Client: What is the target, and where does the binder sit?

Consultant: It is a Beta-Ig-H3/fasciclin protein from Nitzschia inconspicua, possibly a single domain. The site is mostly loops, with some strand and helix residues. All structures and binding effects here are inferred by computation, not observed.

Client: These are the sequences, with the nanobody numbered sequentially along its chain.

Target: MRFFNTVASSFFVATIFLVSSLPAYAQSVFDVISNDPQLTILRTYLATTPGLTNRLRSSTDITIFAPTNQAFANVANVDLSRGQIAQILRYHFVPSGEFLASDISDGLQLRSAFQSERLNFQVNSTGVFVNNFSQVVQPNMMASNGVIHKIGNTPALPRTILAALNR

Starting nanobody: QVQLVESGGGLVQAGGSLRLSCAASGFTGEVWRMEWYRQAPGKEREGVALLFPNGHGTRYADSVKGRFTISRDNAKNTVYLQMNSLKPEDTAVYYCNVREKFRGGKTRDYWGQGTQVTVSA

In silico complex, binder last:
């Protein structure tokens, strides 16, 4: 099933439109994501992942590596199930603390919310990478309860998804 | 032991100005987020202004945007709230909140005792 072909975003666009003037103060990680035009596919997926959405709204000391619309477009030819999408979203969520890009050293490993599977970081003169491939393109988006880093070229994929794709 | 000492509250006529201060000391971690909240009698406490660390910006409640400015003195570890064009609806107890960040990414909140601001018509 192709994710991008059947998303009736009119419902979510209308919802976002109705909440277009969110309170400027206390914006949670979820609120920052919901208001970002480069993260609309992520927002759509989160609308159907309420457990993770609740954590992004209310948990403290969190970091998320948010795949952009382009990152999702780069895997659009893969028919990901809803369960696989949920795994990918949880894999991008680090519940253990707030990590700025400057807190991420070369070789760092952080446990994700997907079965505590580790994200492995590489840091060089070109930038910050997750699992050697996924590049942070906009670091350090601050929220009231955490930090967001945008991933621009491809989502990081947990091992079960990589095995399914022959990667 | 973290200490937050607030000052600068008082009585002022509408249209006037006040500057609140919150002197923060005793942190062993990084001073991470600095905030001002307020609570009027019979109302829920609401956020007023937020200062992110390291030049990552500020946020303001819509009701105070353009009139209030949050800032800090890096040398003194003190956060300020400059309150201009004050209105009677700004009357409240104002609270300083400072968030400390430790190695490993965890944070901890500290609250001041509050300082009263009263704006007369």
């Amino acid at each position: 099933m192709r994710f991008f072909n059947t998303v009736a975003s009119s419902f979510f666009v209308a919802t976002i439109f109705l909440v277009s003037s969110l309170p400027a103060y206390a914006q949670s990680v979820f609120d920052v994501i919901s208001n970002d035009p480069q993260l609309t596919i992520l927002r759509t997926y989160l609308a159907t992942t309420p457990g993770l959405t609740n954590r992004l709204r209310s948990s403290t000391d969190i970091t998320i590596f948010a795949p952009t619309n382009q990152a999702f477009a780069n895997v659009a030819n893969v028919d990901l199930s809803r369960g696989q999408i949920a795994q990918i979203l949880r894999y991008h969520f680090v519940p253990s603390g707030e990590f700025l890009a400057s807190d991420i050293s070369d070789g760092l490993q952080l446990r994700s919310a997907f079965q505590s599977e580790r994200l492995n970081f590489q840091v060089n003169s070109t930038g910050v990478f997750v699992n050697n491939f996924s590049q942070v393109v906009q670091p350090n988006m601050m929220a009231s309860n955490g930090v967001i880093h945008k991933i621009g070229n491809t989502p990081a994929l947990p091992r079960t998804i990589l095995a399914a794709l022959n990667r | 032991q973290v200490q937050l000492v607030e000052s600068g509250g008082g009585l002022v006529q509408a249209g006037g100005s006040l500057r609140l201060s919150c002197a923060a000391s005793g942190f062993t971690g990084e001073v991470w987020r600095m905030e001002w909240y307020r609570q009027a009698p019979g109302k829920e406490r609401e956020g007023v202004a937020l200062l992110f660390p390291n030049g990552h910006g500020t946020r303001y409640a819509d009701s105070v945007k353009g009139r209030f400015t949050i800032s800090r003195d890096n040398a003194k570890n003190t956060v300020y709230l400059q309150m201009n064009s004050l209105k009677p609806e700004d009357t409240a107890v104002y609270y300083c909140n400072v968030r400390e960040k430790f190695r490993g990414g965890k944070t901890r909140d500290y609250w001041g005792q509050g300082t009263q601001v009263t704006v007369s018509a």

Each round is compared with the best design so far, the reference. What does the framework swap V48M do?

Consultant: It is predicted to improve binding and becomes the reference. Either side chain only grazes target Y25, so the benefit may be indirect: binder R59 gains a hydrogen bond to target Q27, and binder A61 settles against Y25.

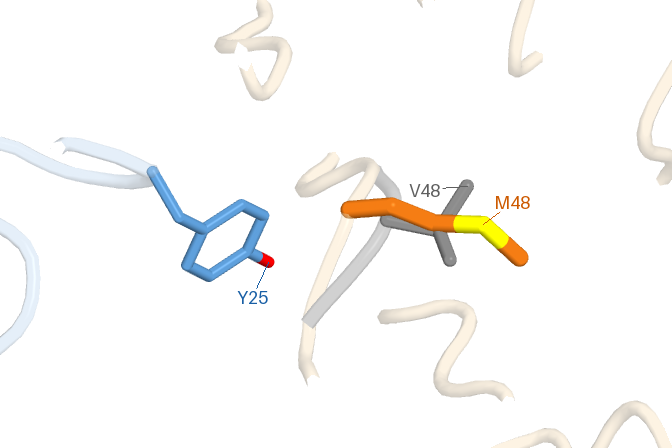
V48M beside target Y25, old binder overlaid on the new pose, with the old side chain gray, the new orange and target residues blue. Throughout, dashed lines are the polar contacts of just the one model drawn; the description keeps to bonds found in a majority of the models.

Client: What about N54L in CDR2, with K101R and G104F in CDR3?

Consultant: Predicted affinity is much lower. Binder R101 keeps the salt bridge to target D103 but, like binder W32, stops packing against target E98. The new leucine and phenylalanine hardly reach the target, so they may add greasy surface without burying it.

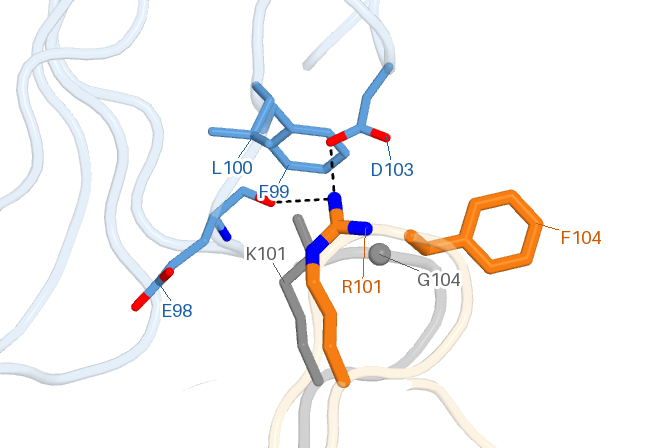
K101R and G104F near target E98, F99 and D103, with the old binder overlaid on the new pose.

Client: And framework A49P with G104R and K106R?

Consultant: They are predicted to impair binding. In a different pose, binder R104 forms a salt bridge with target E98, but position 106 loses target D61 and S96. Position 49 loses its backbone hydrogen bond to target Y25, perhaps because proline has no amide hydrogen.

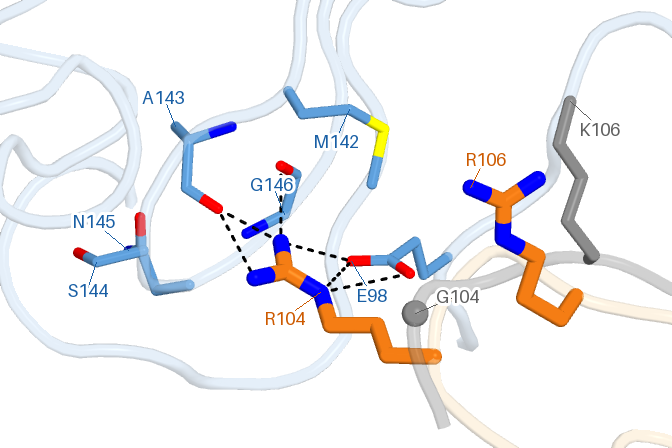
G104R and K106R near target E98, A143 and G146, with the old binder overlaid on the new pose.

Client: Suppose K101R and G104F come with D109S, also in CDR3?

Consultant: That is expected to enhance affinity, and all three carry forward. Where glycine made only glancing contact, binder F104 now packs against target F99, D103 and L108, plausibly covering a hydrophobic patch. Binder R101 keeps the D103 salt bridge, while position 109 has no steady contact before or after. The contrast with the second round could reflect N54L, D109S or both.

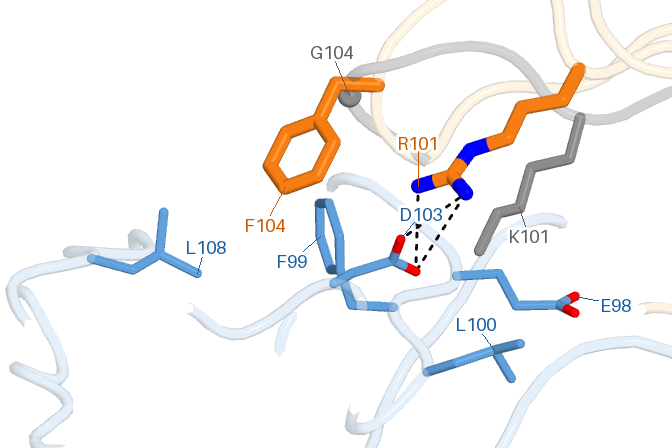
K101R and G104F with target F99, D103 and L108.

Client: What happens with F104W?

Consultant: Predicted affinity is essentially unchanged, so phenylalanine stays. The larger ring also reaches target L110, but binder R33 and R59 lose contacts, which may offset that.

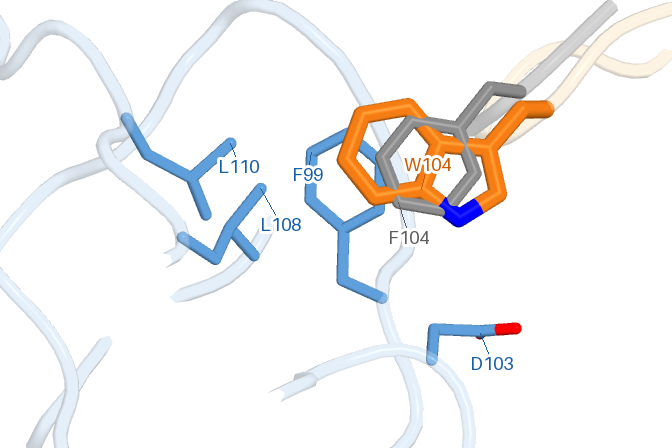
F104W with target F99, D103, L108 and L110.

Client: And F104Y?

Consultant: Binding is predicted to stay about level, leaving the reference as it is. Tyrosine gains a hydrogen bond to target D103's backbone but gives up target L108. The patch seems to tolerate different aromatic rings.

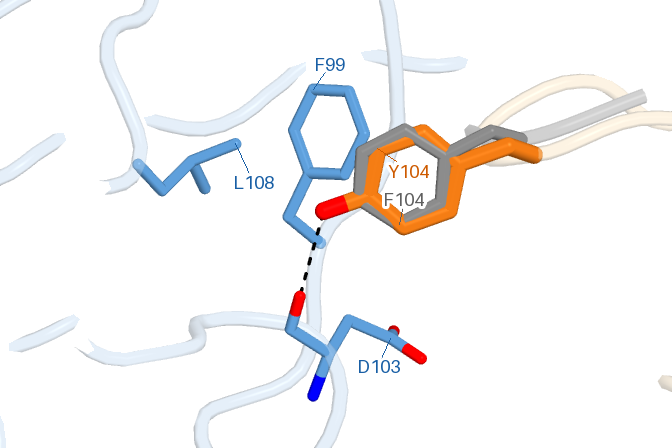
F104Y with target F99, D103 and L108.

Client: How about framework G47V, L50D in CDR2 and T107L in CDR3?

Consultant: They are predicted to destabilize the complex severely, and no reliable pose emerges. In the reference, binder L50 rests against target Y25 and binder T107 hydrogen-bonds to target D61. A charge beside that ring and a missing hydroxyl could both hurt.

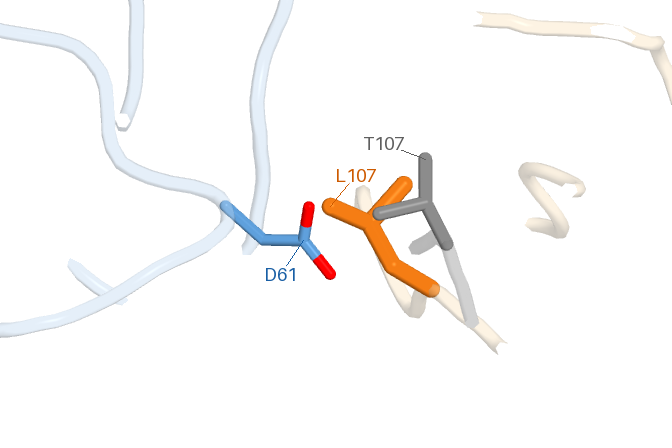
T107L beside target D61, with the variant overlaid on the earlier pose.

Client: What of A49L, R101T and F104M?

Consultant: Predicted affinity falls sharply, and the binder's placement is uncertain. Threonine cannot reproduce the salt bridge to target D103, and methionine lacks the ring that met target F99. Leucine might also disturb the backbone bond to target Y25, but the effects cannot be separated.

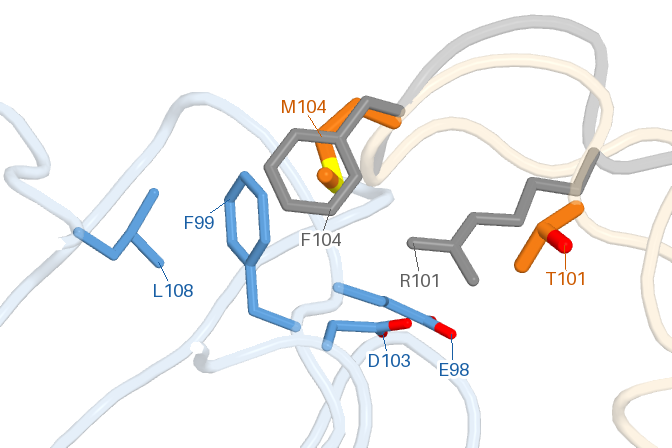
F104M and R101T with target E98, F99, D103 and L108.

Client: And T107V alone?

Consultant: It is predicted to impair binding greatly. Valine has nearly threonine's shape and still touches target D61, but both the side-chain and backbone hydrogen bonds disappear and the pose shifts. The hydroxyl appears to anchor this part of CDR3.

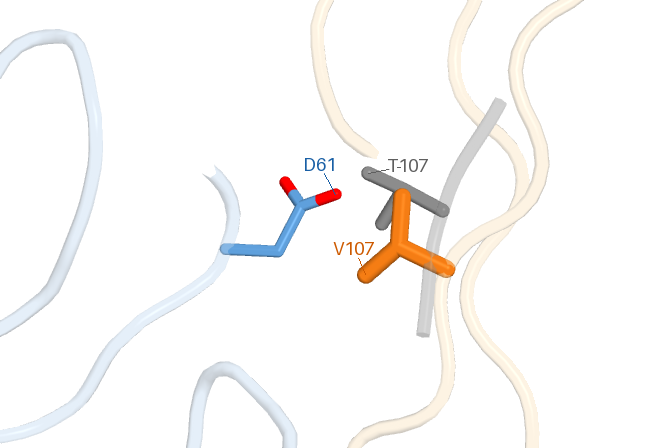
T107V beside target D61.

Client: What do G47D and N54I do?

Consultant: They are expected to reduce affinity substantially. Binder D47 presses against target Y25, while binder E35 and L50 lose their hold on it, suggesting the aspartate disrupts a useful arrangement. Isoleucine also loses the asparagine's contact with target L100.

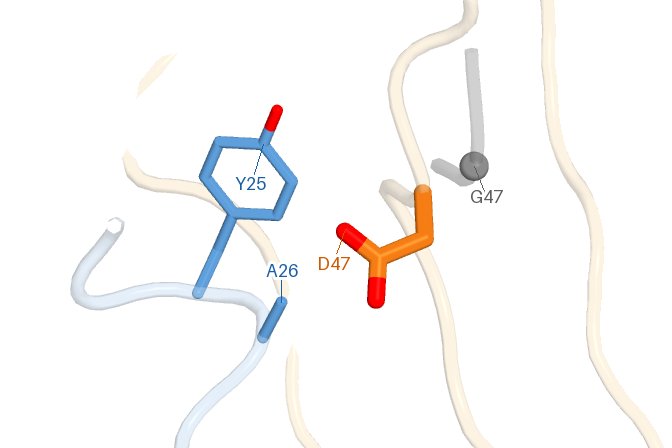
G47D with target Y25 and A26.

Client: How does F52L in CDR2 fare with T107D?

Consultant: Predicted affinity is far lower, with no dependable pose. Leucine removes the ring that lay against target M142 and A143, and aspartate would bring a negative charge up to target D61, probably repelling it.

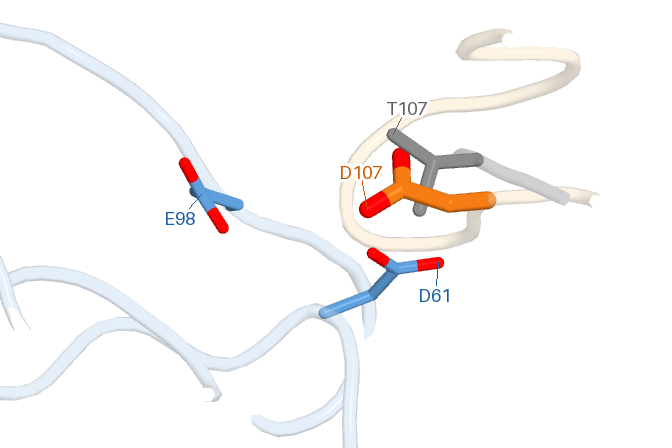
T107D near target D61 and E98, with the variant overlaid on the earlier pose.

Client: What about F104G with K106G?

Consultant: The pair is predicted to destabilize the complex markedly. Packing against target F99, D103 and L108 largely vanishes, as does the lysine's hydrogen bond to target S96's backbone. Added glycines may also loosen the loop.

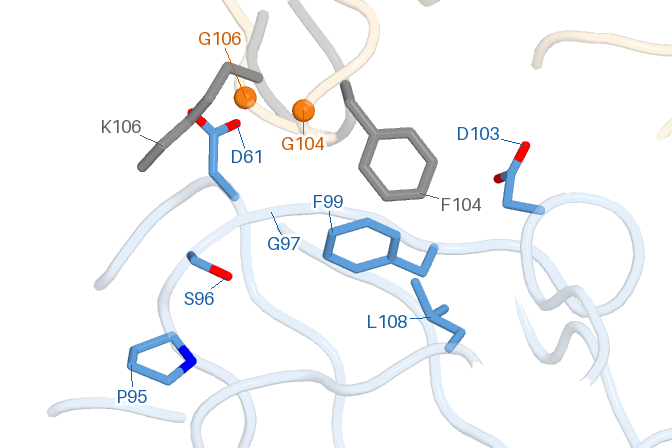
F104G and K106G with target S96, F99, D103 and L108.

Client: And G47F, K106R and T107Y?

Consultant: They are expected to reduce affinity heavily. Binder F47 only brushes target Y25, as glycine did, and binder R106 keeps the bond to target S96. Tyrosine touches target D61 and E98 but loses threonine's hydrogen bonds, and the pose moves. This resembles T107V, though the other swaps may contribute.

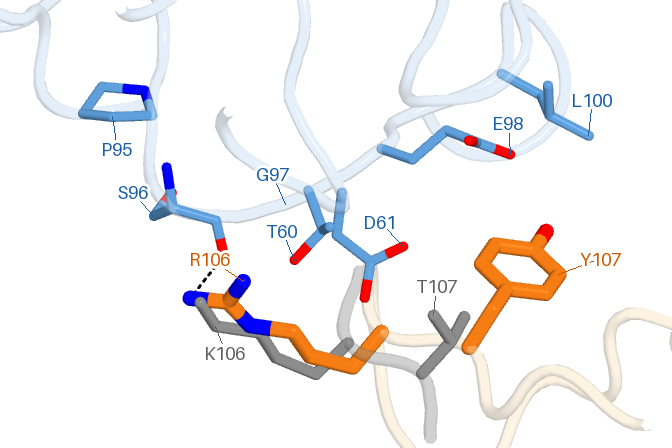
K106R and T107Y with target D61, S96 and E98.

Client: What comes of L51I and F52W in CDR2?

Consultant: They are predicted to stabilize the complex, making this the reference. Position 51 has no steady contact either way. Tryptophan meets target M142 and A143 as phenylalanine did, perhaps covering them more fully, though neither swap is tested alone. Binder R33 now packs against target S144, and both it and binder W32 lose polar contacts with target E98.

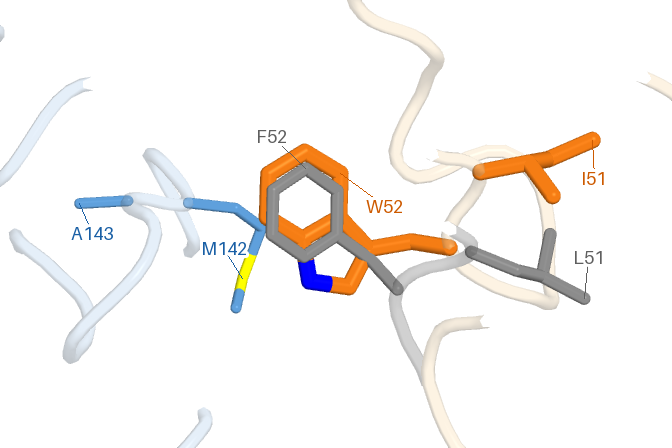
F52W and L51I with target M142 and A143.

Client: How about M48R, L50E and F104L?

Consultant: Predicted affinity is much lower. Binder R48 still only grazes target Y25, E50 loses leucine's packing there, and L104 misses target L108. The polar contacts with target E98 return in a shifted pose, but apparently cannot make up for lost hydrophobic contact.

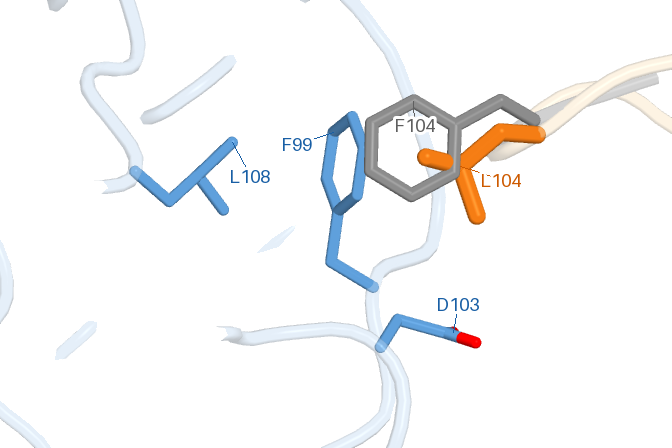
F104L with target F99, D103 and L108.

Client: And G47E, A49V and L50Y?

Consultant: They are predicted to impair binding. As the pose shifts, binder E47 lies against target Y25 and A26, binder V49 has no steady contact, and binder Y50 meets target S144 instead of Y25. Binder E35 loses its hydrogen bond to Y25, as with G47D, hinting that an acid at 47 interferes.

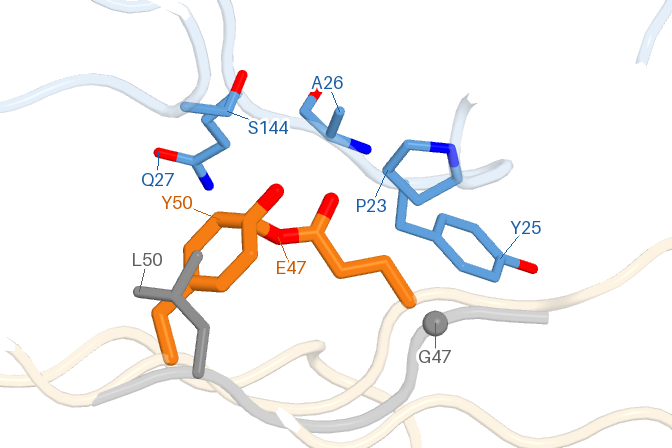
G47E and L50Y with target Y25, A26 and S144.

Client: Which design is best overall?

Consultant: The one carrying V48M, L51I, F52W, K101R, G104F and D109S. Its predicted affinity is far higher than at the start, and its interface is modelled with confidence.

Final nanobody: QVQLVESGGGLVQAGGSLRLSCAASGFTGEVWRMEWYRQAPGKEREGMALIWPNGHGTRYADSVKGRFTISRDNAKNTVYLQMNSLKPEDTAVYYCNVRERFRFGKTRSYWGQGTQVTVSA

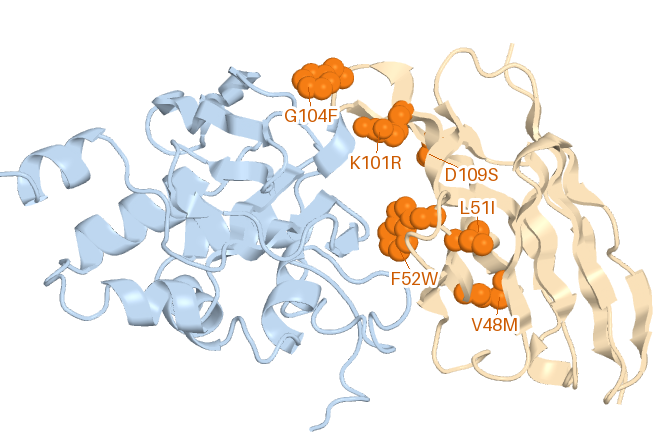
The final complex, with the target pale blue, the binder pale orange and changed side chains as orange spheres.

Client: So what does this target want from a binder?

Consultant: The predictions most clearly favor threonine at binder position 107, hydrogen-bonded to target D61. They also favor an aromatic ring at 104 against target F99, a positive side chain at 101 for target D103, and lysine at 106 beside target S96. Tryptophan at 52 suits target M142 and A143. Around target Y25, they favor binder E35 and L50, with methionine at 48 and glycine at 47.

They argue against losing the hydroxyl at 107. Less certainly, because these swaps come in combinations, avoid charges at 47, 48 or 50, larger residues at 49, hydrophobic ones at 54, and giving up the rings at 52 and 104.